Substitutions in a minibinder against a DUF2794 domain-containing protein

Target, a DUF2794 domain-containing protein from Hyphomicrobiales incertae sedis: MTNLYRLADQRARRRIVSFDRRELSRLLNLYSMRVASGEWRDYAIDFRPGMAIFSIFRHTAEQPLFAIAKVPGTSGGGYMVYNGPRKLAHGDSLEDVLRVFDRKLRLLLS

Starting binder, 73 residues: SRIRRETRRYLLPAPDPPAVFQRLTDALAEANARRAAASGGDTAGLIRSIRVRAEAEDDPDTATLEIELNVPQ

Predicted structure:
Amino acid sequence: MTNLYRLADQRARRRIVSFDRRELSRLLNLYSMRVASGEWRDYAIDFRPGMAIFSIFRHTAEQPLFAIAKVPGTSGGGYMVYNGPRKLAHGDSLEDVLRVFDRKLRLLLS
Amino acid sequence: SRIRRETRRYLLPAPDPPAVFQRLTDALAEANARRAAASGGDTAGLIRSIRVRAEAEDDPDTATLEIELNVPQ
Repeated sequence: MTNLYRLADQRARRRIVSFDRRELSRLLNLYSMRVASGEWRDYAIDFRPGMAIFSIFRHTAEQPLFAIAKVPGTSGGGYMVYNGPRKLAHGDSLEDVLRVFDRKLRLLLS
Repeated sequence: SRIRRETRRYLLPAPDPPAVFQRLTDALAEANARRAAASGGDTAGLIRSIRVRAEAEDDPDTATLEIELNVPQ
């Protein structure tokens, strides 16, 4: 279990978190641009107590390639990006953490 | 817990998948967020997750929408 999912277990009593309309639009726009390259196929959105998760899948797999989490009240900022167990970004702004998905990150992970 | 999870699957034509799925996902997420805010912490009937899968059942013109719901027992 990654650190992200351990945090979710610790927050079981908290209110359900969702991405707001602007956040979701940004995530889906990123997904749409990457699906055209053939690298990303599926996505999922989870609505959990204490966090929301947008997951990106390379193909019809059960494990996501990337996870973008919104975790209000977390030290260091409420947004995180993971590649499996590896945290790639953490900050206060969704836009800032999504910058890991530019062309440099694609080359590094291929 | 008296809540269990149930998955519903819908086969959708995917002639323009980014635009179609974006609108549907936005609508479902927004409706779920409003319902969650009104529920007072009860998760019954709320969407737990939405997943969009490309090329459903090996048909490149079809996608699968999976909705996982919190269902009272």

The site combined a target strand, spanning R41 to R48, with a helical face carrying L24, S25, L28, Y31, S32 and V35. The binder's second strand, R48 to R53, paired with the target strand through backbone hydrogen bonds, while its first helix lay across target L28, Y43 and F47 and reached I16. All structures and binding outcomes described here were computed, and none was measured experimentally.

In trial 1, D26R was predicted to be a likely improvement. The aspartate, on the binder's first helix, had only grazed target L24 and L28. Arginine packed against L24 and hydrogen-bonded to target S25, and binder Q22 gained a hydrogen bond to target S32. The longer side chain probably suited a patch with nonpolar and polar groups side by side. This variant became the running best.

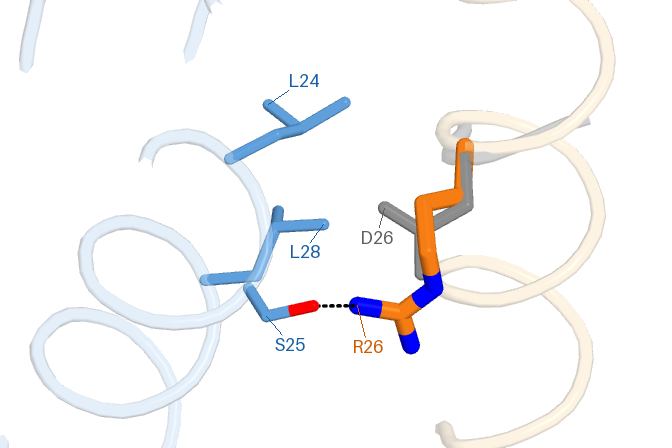
D26R with target L24, S25 and L28, showing the old side chain in gray, the new one in orange and target residues in blue. Each close-up shows one of several predicted models, with close polar atoms joined by dashes; the discussion ignores those that don't recur across predictions.

Trial 2 gave reason to expect that R51K/R53L made binding much weaker. On the binder strand, R51 had formed a salt bridge with target D42, rested against A44 and F57, and hydrogen-bonded to the A61 backbone. Binder R53 had contacted target D42 and paired with E62. The variant could not be placed reliably on the target. Lysine lacks arginine's broad hydrogen-bonding group and leucine has no charge, so either substitution could have contributed.

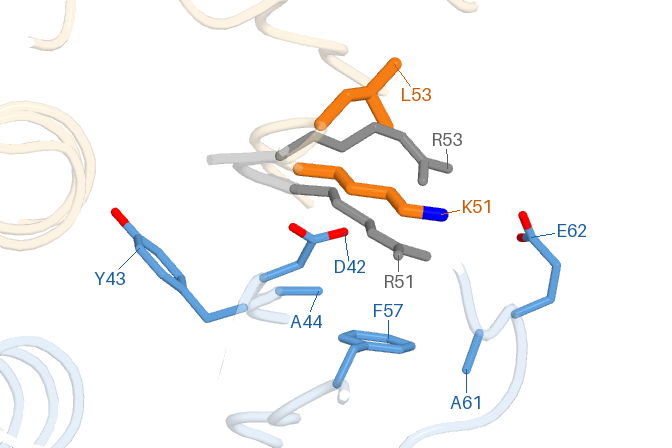
R51K/R53L laid onto the earlier pose, with target D42, Y43, A44, F57, A61 and E62.

The T25W change in trial 3 seemed to hurt predicted binding badly. Threonine on the binder helix had both contacted and hydrogen-bonded to target Y43. Tryptophan spread over target Y43, A44 and I45 but lost that bond, and binder E55 lost its salt bridge to target R41. A small polar residue apparently fitted beside the paired strands better than a large ring.

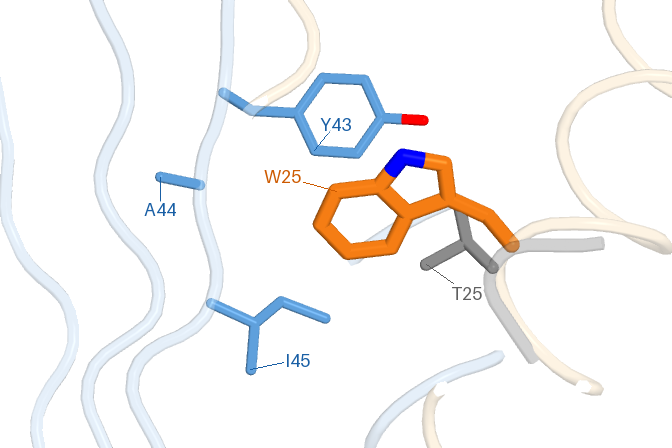
T25W with target Y43, A44 and I45.

With R53H in trial 4, the binder's modelled hold on the target was essentially unchanged. Histidine gave up this strand position's salt bridge to target E62, but stayed against target D42 and added a hydrogen bond to it. The bridge therefore appeared replaceable, at least by another polar contact. The running best kept R53.

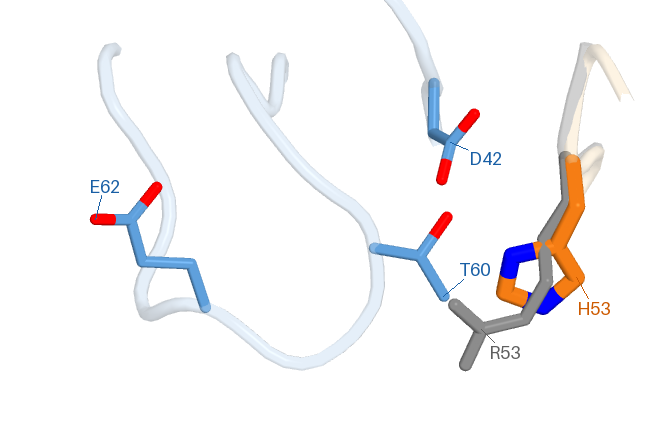
R53H with target D42, T60 and E62.

In trial 5, the R26I variant's predicted binding paralleled that of the running best. Isoleucine lay against target L24 and L28 without the hydrogen bond to S25, and the salt bridges of binder R53 and E55 were lost. Since a nonpolar residue served about as well as arginine, the earlier gain may have come from covering the leucine patch or removing the aspartate, more than from positive charge. R26 was retained.

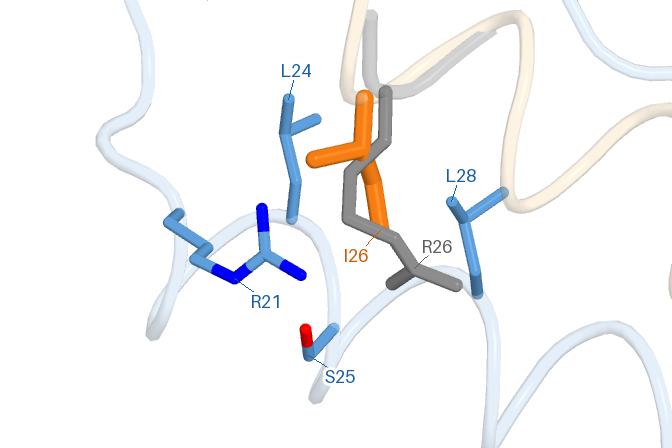
R26I with target R21, L24, S25 and L28.

Upon A54Y in trial 6, the complex was predicted to form about as readily as before. This residue, in the loop after the binder strand, kept its backbone hydrogen bond to target D42, and the tyrosine leaned on target R41. Binder E55 meanwhile lost its packing and salt bridge with R41, so one interaction may simply have replaced another. The substitution was not carried forward.

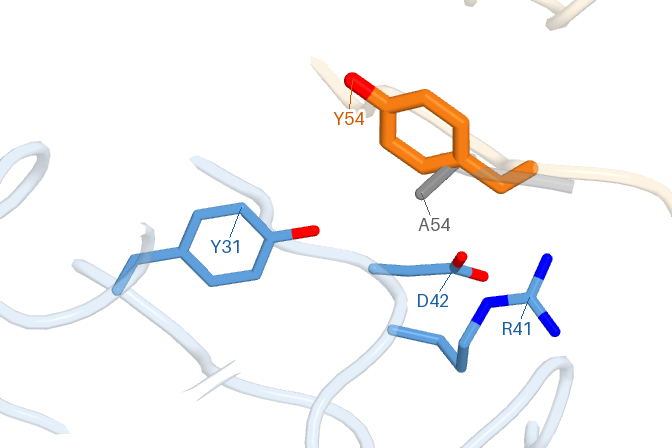
A54Y with target Y31, R41 and D42.

V52F, in trial 7, was likely a wash for computed binding. Like valine, phenylalanine on the binder strand lay against target Y43 and shared a backbone hydrogen bond with it, and the ring also reached target Y31. There was evidently room for a larger hydrophobic residue, but the added contact brought no clear benefit, and valine stayed.

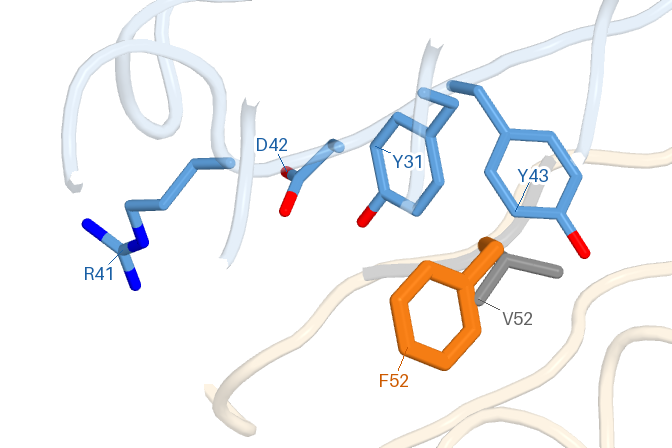
V52F with target Y31, R41, D42 and Y43.

In trial 8, there was reason to expect that N32Y weakened binding severely. The asparagine, on the binder helix, had made only glancing contact with target F47, and no dependable bound arrangement emerged for the tyrosine variant. Losing so slight a contact hardly explained the result, although a bulky ring might have crowded the helix against the target.

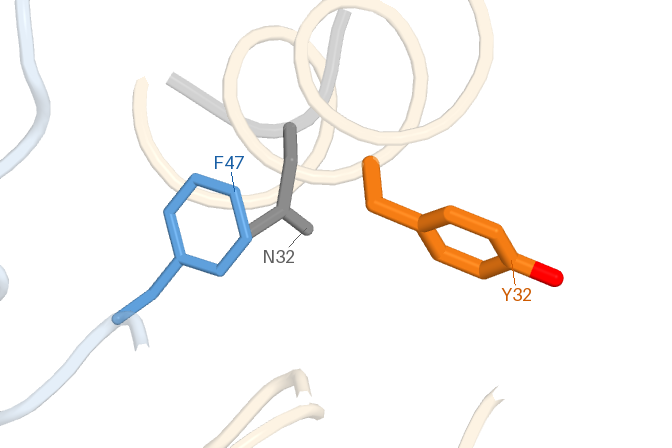
N32Y laid onto the earlier pose, with target F47.

The S49D change in trial 9 seemed to do great harm to predicted binding. Serine on the binder strand had sat against target D46, whereas the variant's position on the target was left uncertain. In the earlier arrangement, aspartate would have brought a negative charge next to that of D46, making repulsion across the paired strands a plausible cause.

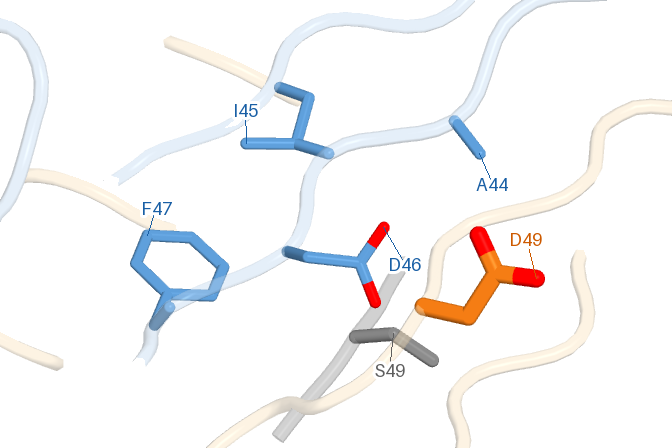
S49D laid onto the earlier pose, with target A44, I45, D46 and F47.

With I50V in trial 10, the binder's computed hold stayed about the same. The shorter side chain no longer reached target F47, but the backbone hydrogen bond to target I45 persisted. Elsewhere, binder R48 gained contact with target R48, and binder E55 stopped packing against target R41. Strand pairing seemed to matter more here than side-chain reach. The running best kept I50.

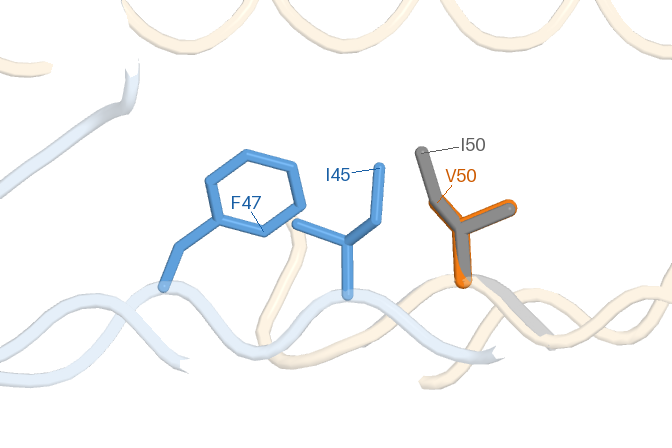
I50V with target I45 and F47.

In trial 11, the L46W/R48D variant fell far short of the running best in predicted binding. Tryptophan in the binder loop settled on target I16, which leucine had only brushed. Aspartate on the strand kept the backbone bond to target F47 and removed a positive charge near target R48. Although both changes looked favorable locally, binder I47 lost contact with target F47, R53 its salt bridge to target E62, and E55 its packing against target R41. These wider losses may have mattered, but neither substitution could be singled out.

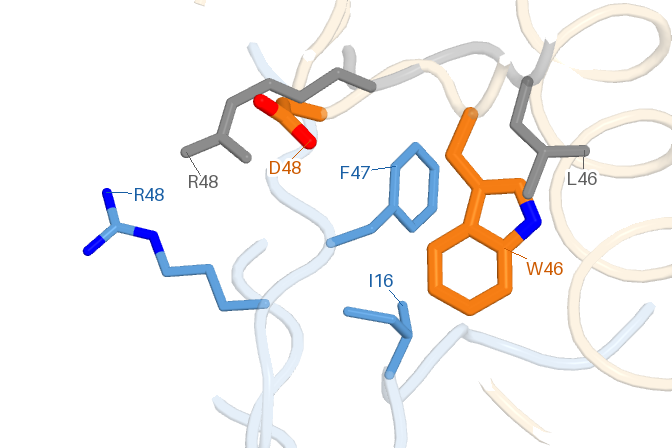
L46W/R48D with target I16, F47 and R48.

Upon A29V/E55P in trial 12, the complex was predicted to form more readily. Alanine on the binder helix had touched target F47, whereas valine spanned both F47 and L24. In the binder loop, proline exchanged the glutamate's salt bridge with target R41 for a backbone hydrogen bond to that residue. Binder R51 and A54 also gained packing against target D42 and R41, respectively. Better hydrophobic filling, a stiffer loop or both could have been responsible, and the pair entered the running best together.

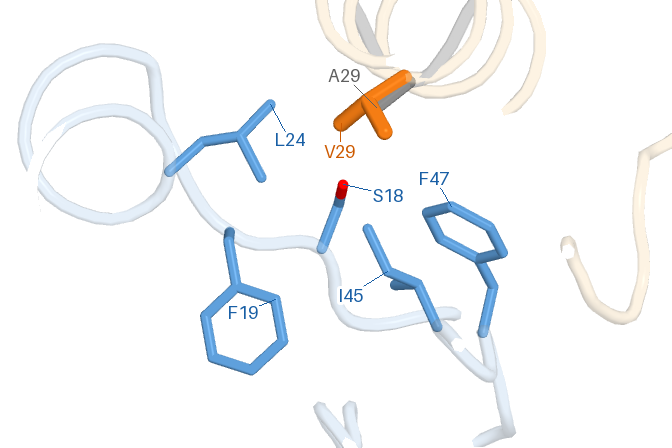
A29V with target S18, F19, L24, I45 and F47.

In trial 13, P18L was a likely improvement in modelled binding. Proline, early in the binder helix, had skimmed target S32, and leucine made similarly faint contact with target Y31 and V35. Binder Q22 moved from target L28 onto Y31 and Y43, while binder T25 lost contact with target L24. The leucine's own contacts explained little, so the benefit may have come from a subtle reseating of the helix. P18L was carried forward.

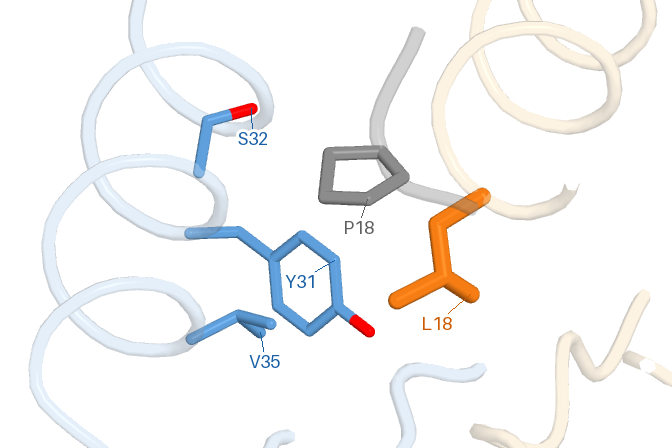
P18L with target Y31, S32 and V35.

Trial 14 gave reason to expect that I50L made binding neither stronger nor weaker. Leucine preserved the binder strand's backbone bond to target I45 and its contact with F47, and added packing against I45. Together with I50V, this suggested that the position tolerated several aliphatic shapes while the strands stayed paired. Isoleucine was again retained.

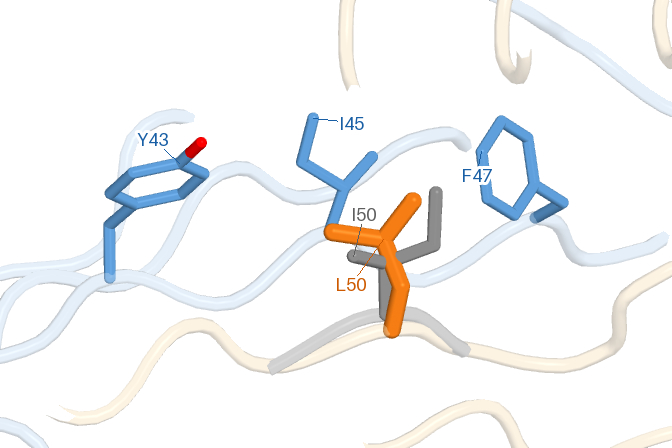
I50L with target Y43, I45 and F47.

The N32W change in trial 15 seemed to hurt computed binding greatly. Where asparagine had scarcely met target F47, tryptophan pressed against both I45 and F47, and the binder shifted on the target. Binder Q22 left target Y31 and Y43 for V35 and the backbone of S32. As tyrosine had also fared poorly, a large aromatic residue here probably kept the helix from seating well, despite the added local contact.

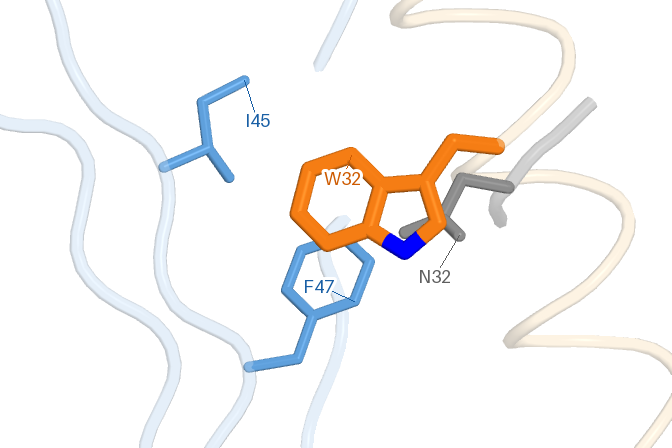
N32W with target I45 and F47, with the earlier binder laid onto the new pose.

With R2P/A54P in trial 16, the predicted hold on the target was about unchanged. Binder position 2, in a loop, made no lasting target contact as either residue. Proline at binder position 54 lay against target V35, R41 and D42 but lost the backbone hydrogen bond to D42, consistent with its lack of an amide hydrogen. Binder L18 settled more closely on target Y31 and V35. Added packing may have offset the lost bond, and neither substitution was kept.

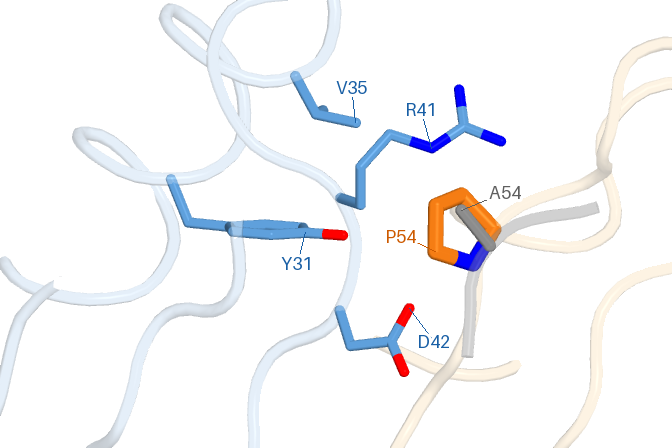
A54P with target Y31, V35, R41 and D42.

The best design overall carried P18L/D26R/A29V/E55P. Its interface was modelled with confidence, and its predicted binding was far better than that of the starting binder.

Final binder: SRIRRETRRYLLPAPDPLAVFQRLTRALVEANARRAAASGGDTAGLIRSIRVRAPAEDDPDTATLEIELNVPQ

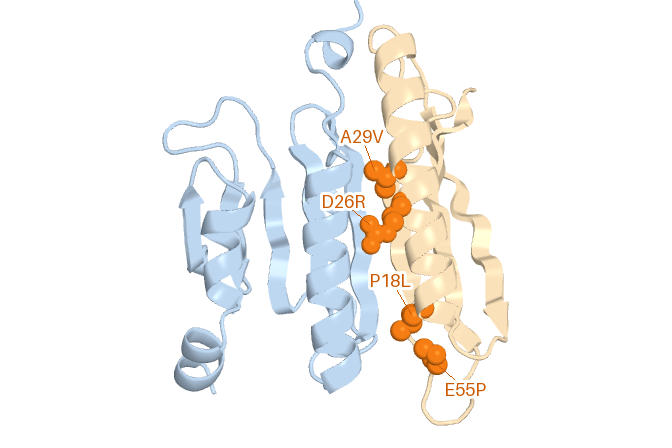
The whole final complex, with the target in pale blue, the binder in pale orange and side chains that differ from the start as orange spheres.

Taken together, the predictions favored a binder whose strand paired through the backbones of positions 48, 50 and 52 with target F47, I45 and Y43. Position 50 accepted isoleucine, valine or leucine, and position 52 valine or phenylalanine. The target's acidic residues were best met by a small neutral residue at binder position 49, beside D46, and by arginine at 51 and arginine or histidine at 53, near D42. On the binder helix, the favored residues were a small hydrogen-bonding threonine at 25 for target Y43, arginine or isoleucine at 26 to cover target L24, and leucine over proline at 18, with Q22 reaching target Y31, S32 and Y43. Valine at binder position 29, between target L24 and F47, was favored jointly with proline at 55.

The predictions argued against tryptophan at binder position 25, large aromatic residues at 32, aspartate at 49, and the combinations R51K/R53L and L46W/R48D. Introducing a large ring never improved predicted binding in these trials, even when it added contact, whereas the favored designs adjusted the helix face while leaving the strand pairing intact.